# Substitutions in a minibinder against a Cyclobacteriaceae XRE-family regulator

The target is an XRE-family helix-turn-helix DNA-binding transcriptional regulator from Cyclobacteriaceae.

Target sequence: MNSKEQFGNKLTELRKGRNLTQVQLAERSGLDRPYISGIEQGKRNVSLEVIAKLAQALEIEIKTFFEE

Starting binder sequence: SSSSDDDDDSDIVSDAEGYILVIKFILDNDDDDDDDDDDDNLAQLAAAMSQLIQLAKKNKAVKKKLKKIAEELKKNPSDGKLYKVAKSVLKTLS

Predicted structure:
Amino acid sequence: MNSKEQFGNKLTELRKGRNLTQVQLAERSGLDRPYISGIEQGKRNVSLEVIAKLAQALEIEIKTFFEE
Amino acid sequence: SSSSDDDDDSDIVSDAEGYILVIKFILDNDDDDDDDDDDDNLAQLAAAMSQLIQLAKKNKAVKKKLKKIAEELKKNPSDGKLYKVAKSVLKTLS
């Protein structure tokens, strides 16, 4: 499983753990819902800026995306 | 945030750990054949390094953590790229 797939799976897990839909995460992060869907499917790489926006929207630290 | 709490070092060290892990993520993606990602990866690497440098200038615990990480990376040949990044950050701080 490549790094994009690992990040996307983790994002899905964390989003669902917050009881957020992709639409709700998009609204909170300032990103587009199709963009979030592409990230979660492992189809898109993510920038530091995007990672930071997702962390803020989920109320987590950036390192959480990369921890067990 | 509140002005009454002096334990902010753990939050700053946690942020630094996040940037180190983002750098590792970028470096692990460097082996992909996706041409569009290569230019973005270099810019994102520079951004993550800049953030890490800023934190280390603010807080001695971050610099200390980075030195320990660099020592561990030196022991593992597969971490050579990340070690070079960590060493470059430390050089900028000294």
């Amino acid at each position: 499983m490549n790094s994009k797939e690992q990040f996307g799976n983790k994002l899905t897990e964390l989003r669902k753990g917050r009881n957020l839909t992709q639409v709700q995460l998009a609204e909170r992060s300032g990103l587009d819902r199709p963009y979030i869907s592409g990230i979660e499917q492992g189809k898109r790489n993510v920038s530091l800026e995007v990672i930071a926006k997702l962390a803020q929207a989920l109320e987590i630290e950036i390192k959480t995306f990369f921890e067990e | 945030s509140s002005s009454s709490d002096d334990d902010d070092d753990s939050d700053i060290v946690s942020d630094a750990e996040g940037y180190i892990l983002v750098i590792k993520f970028i470096l692990d993606n460097d082996d992909d054949d996706d041409d569009d990602d290569d230019d973005d990866n270099l810019a994102q690497l520079a951004a993550a390094m800049s953030q890490l440098i800023q934190l280390a200038k603010k807080n001695k615990a971050v610099k200390k953590k980075l030195k320990k990480i660099a020592e561990e990376l030196k022991k593992n040949p597969s971490d050579g790229k990340l070690y070079k990044v960590a060493k470059s950050v430390l050089k900028t701080l000294s």

All structures and outcomes below are computed predictions, untested by experiment.

## Phe25→Gln, Asn29→Gln

On the binder's first helix, Phe25 packs against the target's Ser3, Phe7, Val46 and Phe66, while Asn29 hydrogen-bonds to target Asn45. The mutant's predicted affinity falls sharply. No reliable complex emerges, probably because polar glutamine suits this largely hydrophobic patch poorly.

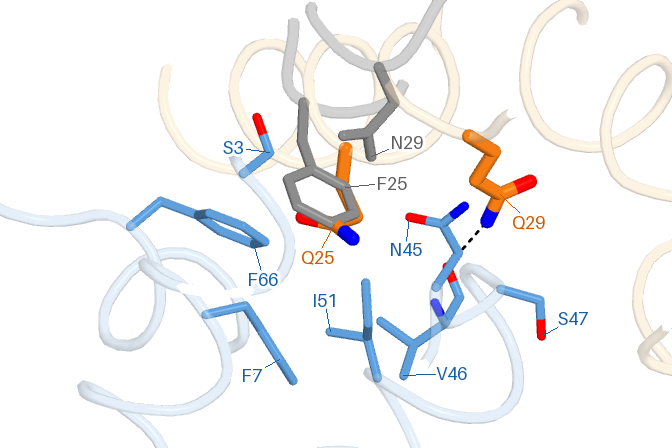
Phe25→Gln and Asn29→Gln near target Phe7, Asn45, Val46 and Phe66, with old side chains gray, new ones orange and target residues blue. In every panel, a dashed line is a polar contact in that particular model; only those that persist from model to model count as bonds in the text.

## Val22→Ala, Asn29→Gln, Asp32→Glu

Binder Val22 nestles against target Leu48, Ile51 and Phe66, Asn29 bonds to target Asn45, and Asp32 grazes target Lys4. Set against the parent sequence, this mutant is a weaker predicted binder. Ala22 no longer reaches Leu48, a loss that may outweigh Gln29's bond to the target's Val46 backbone and new packing by binder Ile26.

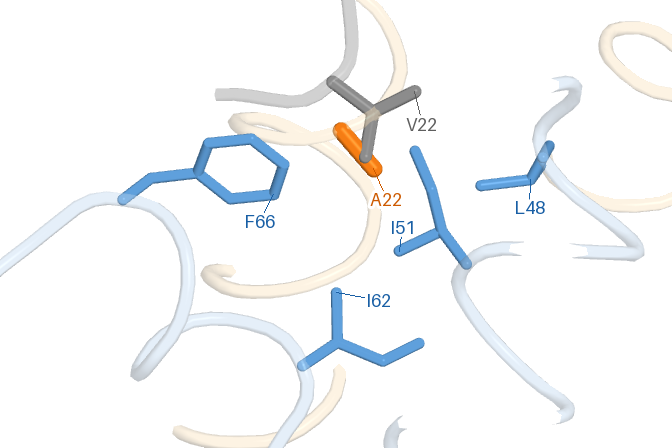
Val22→Ala beside target Leu48, Ile51 and Phe66.

## Ser3→Leu, Val22→Ala, Ala47→Ser

The binder's Ser3 has no lasting contact, Val22 sits in the hydrophobic patch, and Ala47, on the second helix, brushes target Leu48. With these substitutions, modelled binding is greatly reduced. The pose becomes uncertain; shrinking Val22 may contribute, though the larger drop here is unexplained.

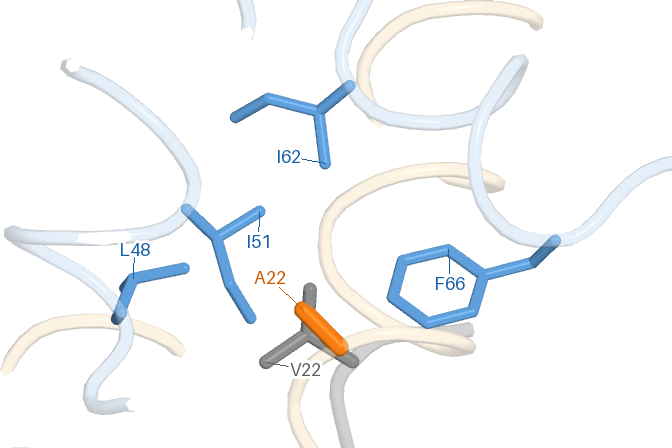
Val22→Ala with target Leu48, Ile51, Ile62 and Phe66.

## Glu17→Ile, Tyr19→Ile, Asp32→Glu

Binder Glu17 forms a salt bridge with target Lys63, Tyr19 rests on target Leu48, and Asp32 skims target Lys4. The mutant's predicted affinity increases, and it becomes the parent sequence.

Ile17 packs on Lys63 without the salt bridge, and Ile19 stays on Leu48, now joined by binder Gln51. The longer Glu32 reaches target Asn2 and hydrogen-bonds to target Ser3, including its backbone. Both the nonpolar packing and these bonds could help, but no substitution is isolated.

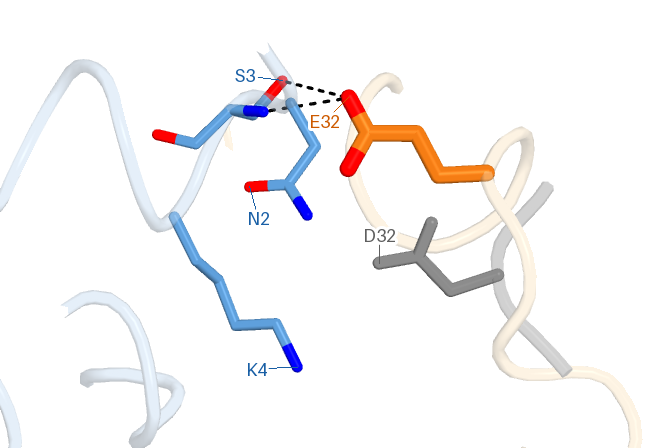
Asp32→Glu beside target Asn2, Ser3 and Lys4.

## Val22→Leu, Phe25→Val, Glu32→Gln

Binder Val22 and Phe25 share target Phe66, while Glu32 bonds to target Ser3. Compared with the parent sequence, this mutant is expected to bind far more weakly. No dependable pose is found, suggesting that hydrophobic side chains here also need the proper shape.

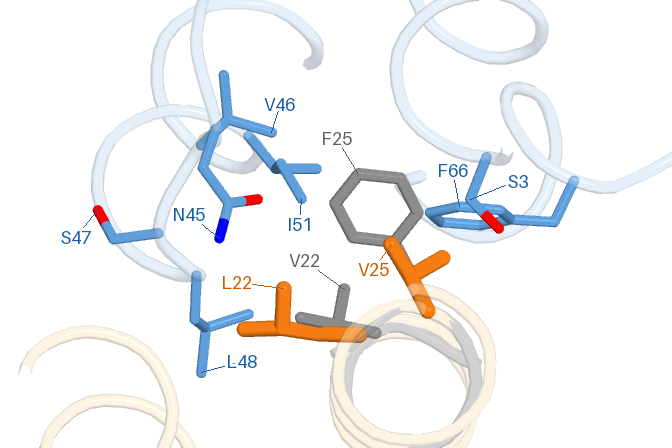
Phe25→Val and Val22→Leu, overlaid on the earlier pose, near target Val46, Leu48 and Phe66.

## Val22→Phe, Glu32→Gln, Gln51→Phe

Binder Val22 and Gln51 both touch target Leu48, and Glu32 engages target Asn2 and Ser3. With these substitutions, predicted binding is reduced. Both phenylalanines keep their predecessors' partners, but Gln32 disengages, Phe25 leaves target Val46, and the hydrogen bonds to target Asn45 disappear. The added bulk may shift the binder.

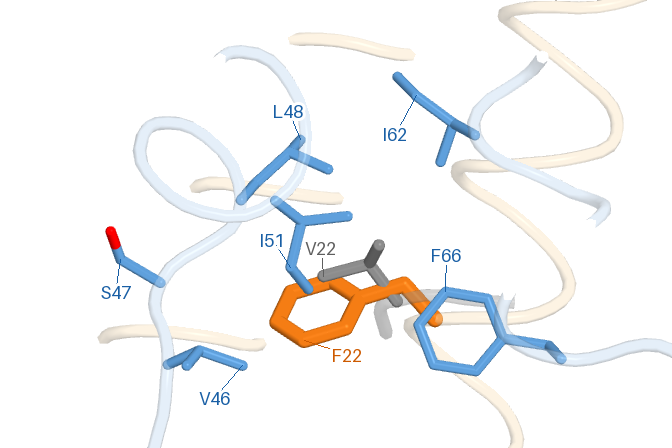
Val22→Phe among target Leu48, Ile51 and Phe66.

## Ser14→Trp, Ile19→Val, Val22→Tyr

Binder Ser14 hydrogen-bonds to target Glu61, while Ile19 and Val22 meet target Leu48. The mutant's computed affinity drops steeply. Val19 keeps its contact, Trp14 lies on target Glu61 and Lys63, and Tyr22 bonds to the target's Val46 backbone. Glu32 loses its hydrogen bonds, perhaps because the large rings displace the helix.

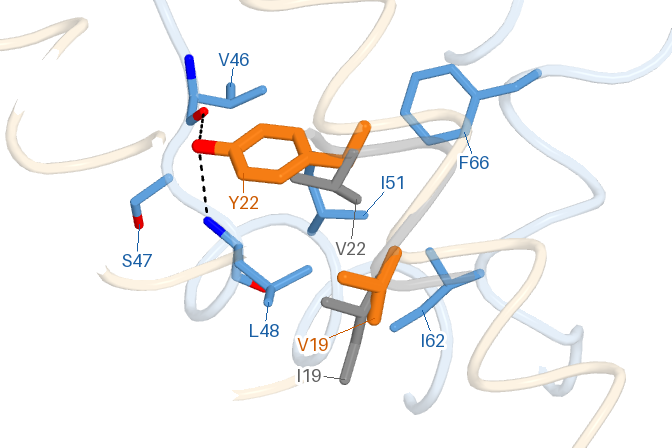
Val22→Tyr and Ile19→Val near target Val46, Leu48 and Ile51.

## Phe25→Tyr, Gln54→Lys

Binder Phe25 covers target Phe7, Val46 and Phe66, whereas Gln54 has no stable partner. Set against the parent sequence, the mutant is a roughly equivalent predicted binder and is not carried forward. Tyr25 adds target Ile51 and a bond to the Val46 backbone, while Lys54 stays free. Keeping the aromatic ring seems to preserve the fit.

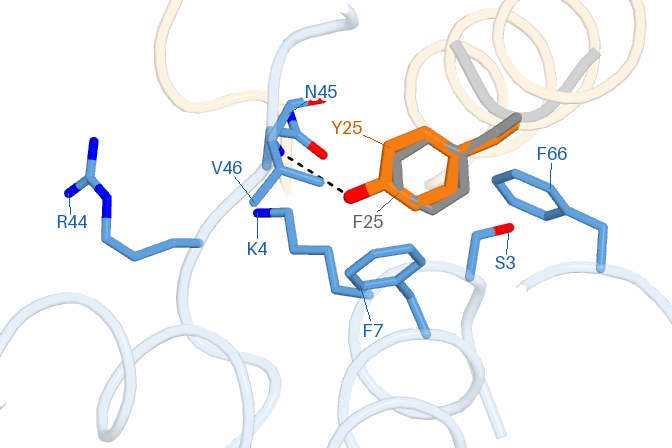
Phe25→Tyr beside target Phe7, Val46 and Phe66.

## Asp28→Phe, Glu32→Ala

Binder Asp28 grazes target Ser3, to which Glu32 hydrogen-bonds. With these substitutions, modelled binding is much reduced. Phe28 gains nothing, Ala32 loses contact, and Phe25 slips off target Val46. Removing both acids near target Lys4 might also cost electrostatic attraction.

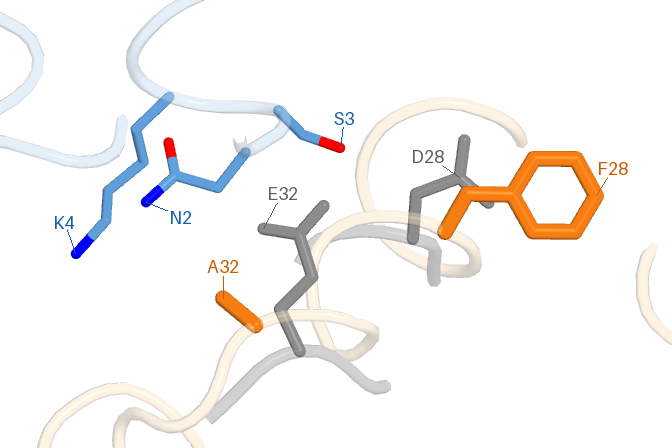
Glu32→Ala and Asp28→Phe near target Asn2, Ser3 and Lys4.

## Ile19→Leu, Phe25→Ala

Binder Ile19 leans on target Leu48, and Phe25 spans the patch around target Phe7. The mutant's predicted affinity decreases greatly. Its placement is unreliable, plausibly because alanine leaves the ring's space empty, though Leu19 may contribute.

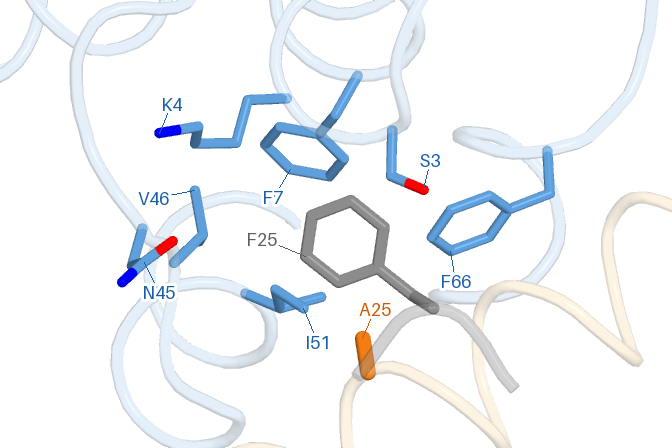
Phe25→Ala facing target Phe7, Val46 and Phe66.

## Glu32→Gln, Gln51→Ser

Binder Glu32 bonds to target Ser3, and Gln51 packs on target Leu48. This mutant is expected to bind about as well as the parent sequence, which is retained. Gln32 loses its contacts and Ser51 only brushes Leu48, so these interactions appear dispensable. Losing Glu32's bonds therefore probably cannot explain the earlier drops alone.

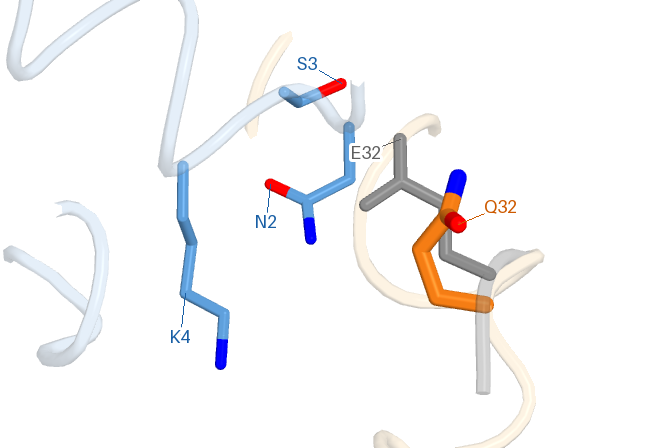
Glu32→Gln near target Asn2, Ser3 and Lys4.

## Val22→Thr, Asp28→Ser

Binder Val22 contacts target Leu48, Ile51 and Phe66, while Asp28 skims target Ser3. With these substitutions, predicted binding is severely reduced. No clear pose forms. Threonine resembles valine in shape but may bury a hydroxyl among nonpolar groups; losing Asp28 could also matter.

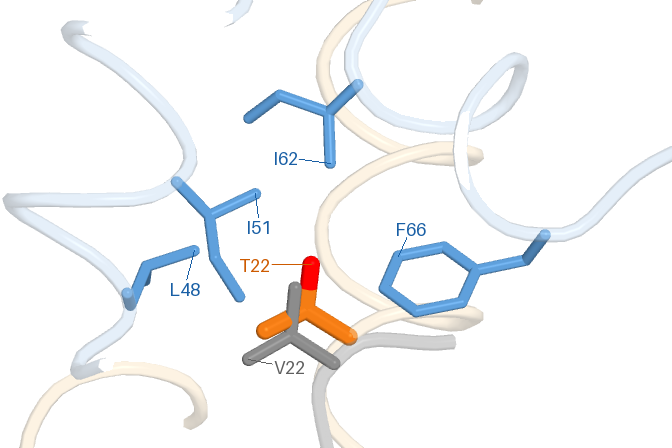
Val22→Thr beside target Leu48, Ile51 and Phe66.

## Ser14→Arg, Ile19→Leu, Phe25→Tyr

Binder Ser14 bonds to target Glu61, Ile19 touches target Leu48, and Phe25 occupies the hydrophobic patch. The mutant's modelled affinity falls sharply. Arg14 forms a salt bridge with Glu61, Leu19 keeps Leu48, and Tyr25 bonds to the target's Val46 backbone but leaves Phe7. Tyrosine was tolerated earlier, which points toward Arg14 or Leu19, although their contacts offer no explanation.

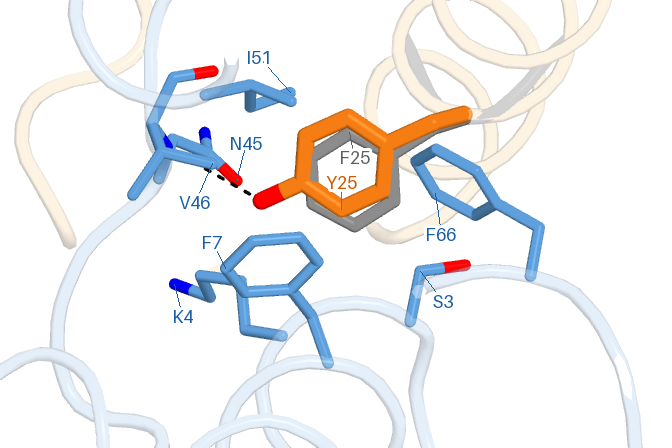
Phe25→Tyr among target Phe7, Val46, Ile51 and Phe66.

## Ser14→Tyr, Gly18→Val

Binder Ser14 bonds to target Glu61, and Gly18, one helical turn along, lies just against target Ile62 and Lys63. Beside the parent sequence, this mutant is a far weaker predicted binder. It has no convincing pose, possibly because larger side chains hold the helix away from the target.

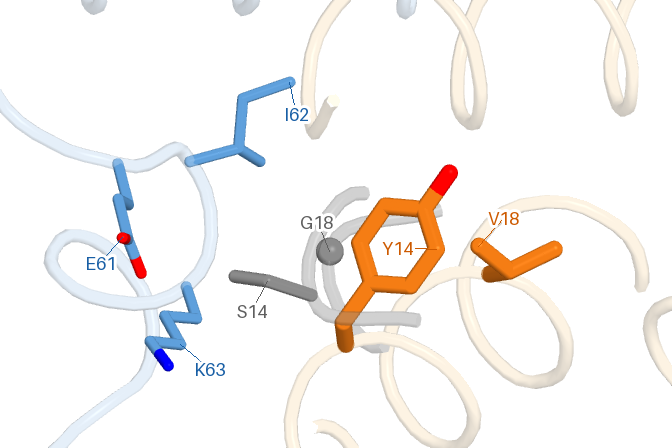
Ser14→Tyr and Gly18→Val near target Glu61, Ile62 and Lys63.

## Leu21→Met, Glu32→Asn, Ala48→Val

Binder Leu21 packs on target Lys63 and Phe66, Glu32 bonds to target Ser3, and Ala48 brushes target Leu48. With these substitutions, computed binding is greatly reduced. Met21 keeps both partners, Val48 packs on Leu48, and Asn32 disengages. These contacts do not account for so large a drop.

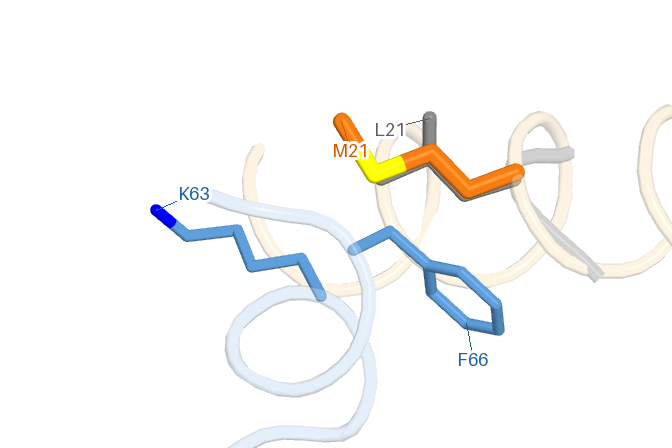
Leu21→Met beside target Lys63 and Phe66.

## Ile17→Ser, Gly18→Leu, Asp28→Glu

Binder Ile17 rests on target Lys63, Gly18 lies close by, and Asp28 grazes target Ser3. The mutant's predicted affinity decreases steeply. The complex is poorly defined; serine may lose packing on the lysine's hydrocarbon stem, while leucine may crowd glycine's site.

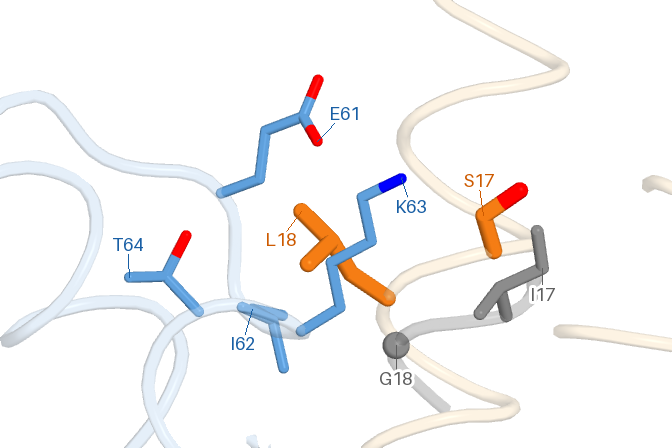
Gly18→Leu and Ile17→Ser, overlaid on the earlier pose, near target Ile62 and Lys63.

## Ser2→Ile, Asn29→Ile

Binder Ser2, in the opening loop, has no lasting contact, and Asn29 bonds to target Asn45. Set against the parent sequence, this mutant is a stronger predicted binder and takes its place.

Ile29 trades the hydrogen bond for packing on target Lys4, and Phe25 now also reaches target Ile51. Ile2 stays clear of the target, so closer nonpolar packing around position 29 is the likelier cause, though neither substitution is tested alone.

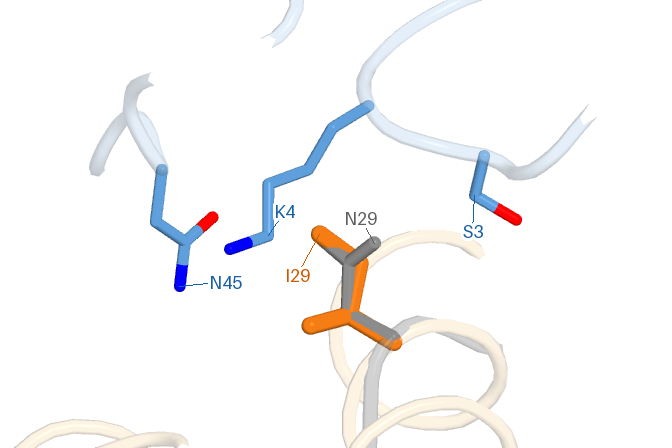
Asn29→Ile among target Ser3, Lys4 and Asn45.

## Asp28→Glu, Asp33→Ile, Asp36→Tyr

Binder Asp28 skims target Ser3; in the following loop, Asp33 forms a salt bridge with target Lys4 and Asp36 has no regular partner. With these substitutions, modelled binding is much reduced. The pose is uncertain, perhaps because isoleucine cannot pair with the lysine's charge.

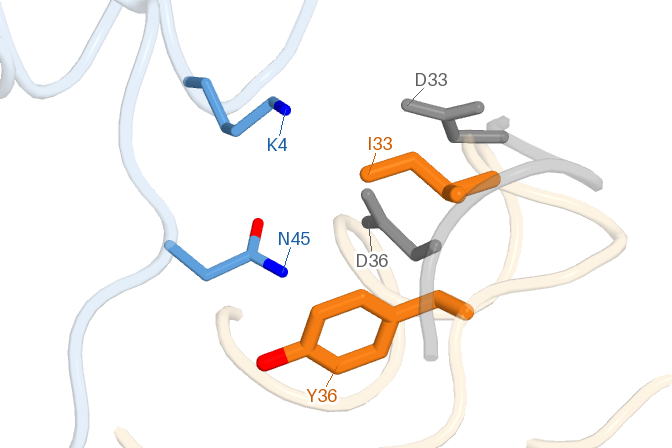
Asp36→Tyr and Asp33→Ile near target Lys4 and Asn45.

## Ser14→Tyr, Gly18→Leu, Leu21→Phe

Binder Ser14, Gly18 and Leu21 line the target's surface from Glu61 to Phe66. The mutant's predicted affinity falls greatly. No reliable complex forms, again suggesting that this stretch has little room for added bulk.

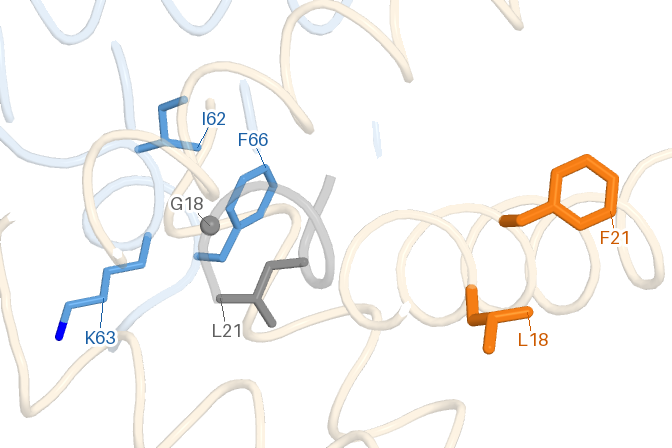
Leu21→Phe and Gly18→Leu, overlaid on the earlier pose, near target Ile62, Lys63 and Phe66.

## The resulting design

The best design carries Ser2→Ile, Glu17→Ile, Tyr19→Ile, Asn29→Ile and Asp32→Glu. It is predicted to bind far better than the starting binder, with a confidently modelled interface.

Final binder sequence: SISSDDDDDSDIVSDAIGIILVIKFILDIDDEDDDDDDDDNLAQLAAAMSQLIQLAKKNKAVKKKLKKIAEELKKNPSDGKLYKVAKSVLKTLS

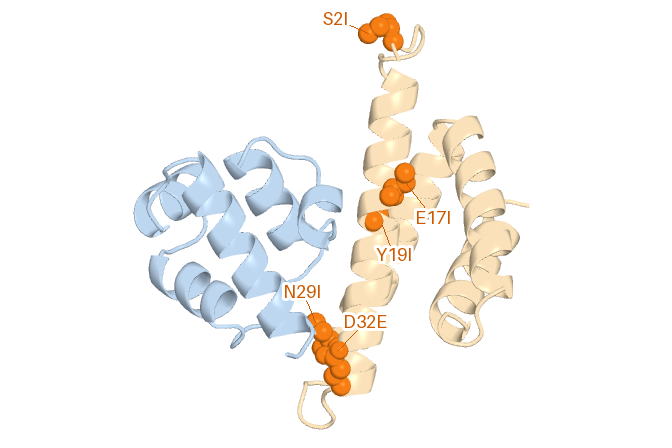
The final complex, with the target pale blue, the binder pale orange and side chains that differ from the start as orange spheres.

## What this target wants from a binder

The predictions favor a helix laid across the target's hydrophobic Phe7, Val46, Leu48, Ile51 and Phe66. At its center, binder position 25 favors an aromatic ring, phenylalanine or possibly tyrosine, and position 22 favors valine. Binder Ile19 and Leu21 extend this packing.

At the edges, the favored design sets binder Ile17 and Ile29 against target Lys63 and Lys4, and pairs Asp33 with the charge of Lys4. Binder Glu32 bonds to target Ser3, although glutamine can be tolerated there. Near target Glu61 to Lys63, the predictions favor the small binder residues Ser14 and Gly18.

They argue against enlarging binder positions 14 and 18, changing the size or polarity of Val22, or removing the ring at 25. Every mutant replacing Asp28 also fares poorly, despite its slight contact. Because substitutions always come in groups, each of these preferences remains an inference.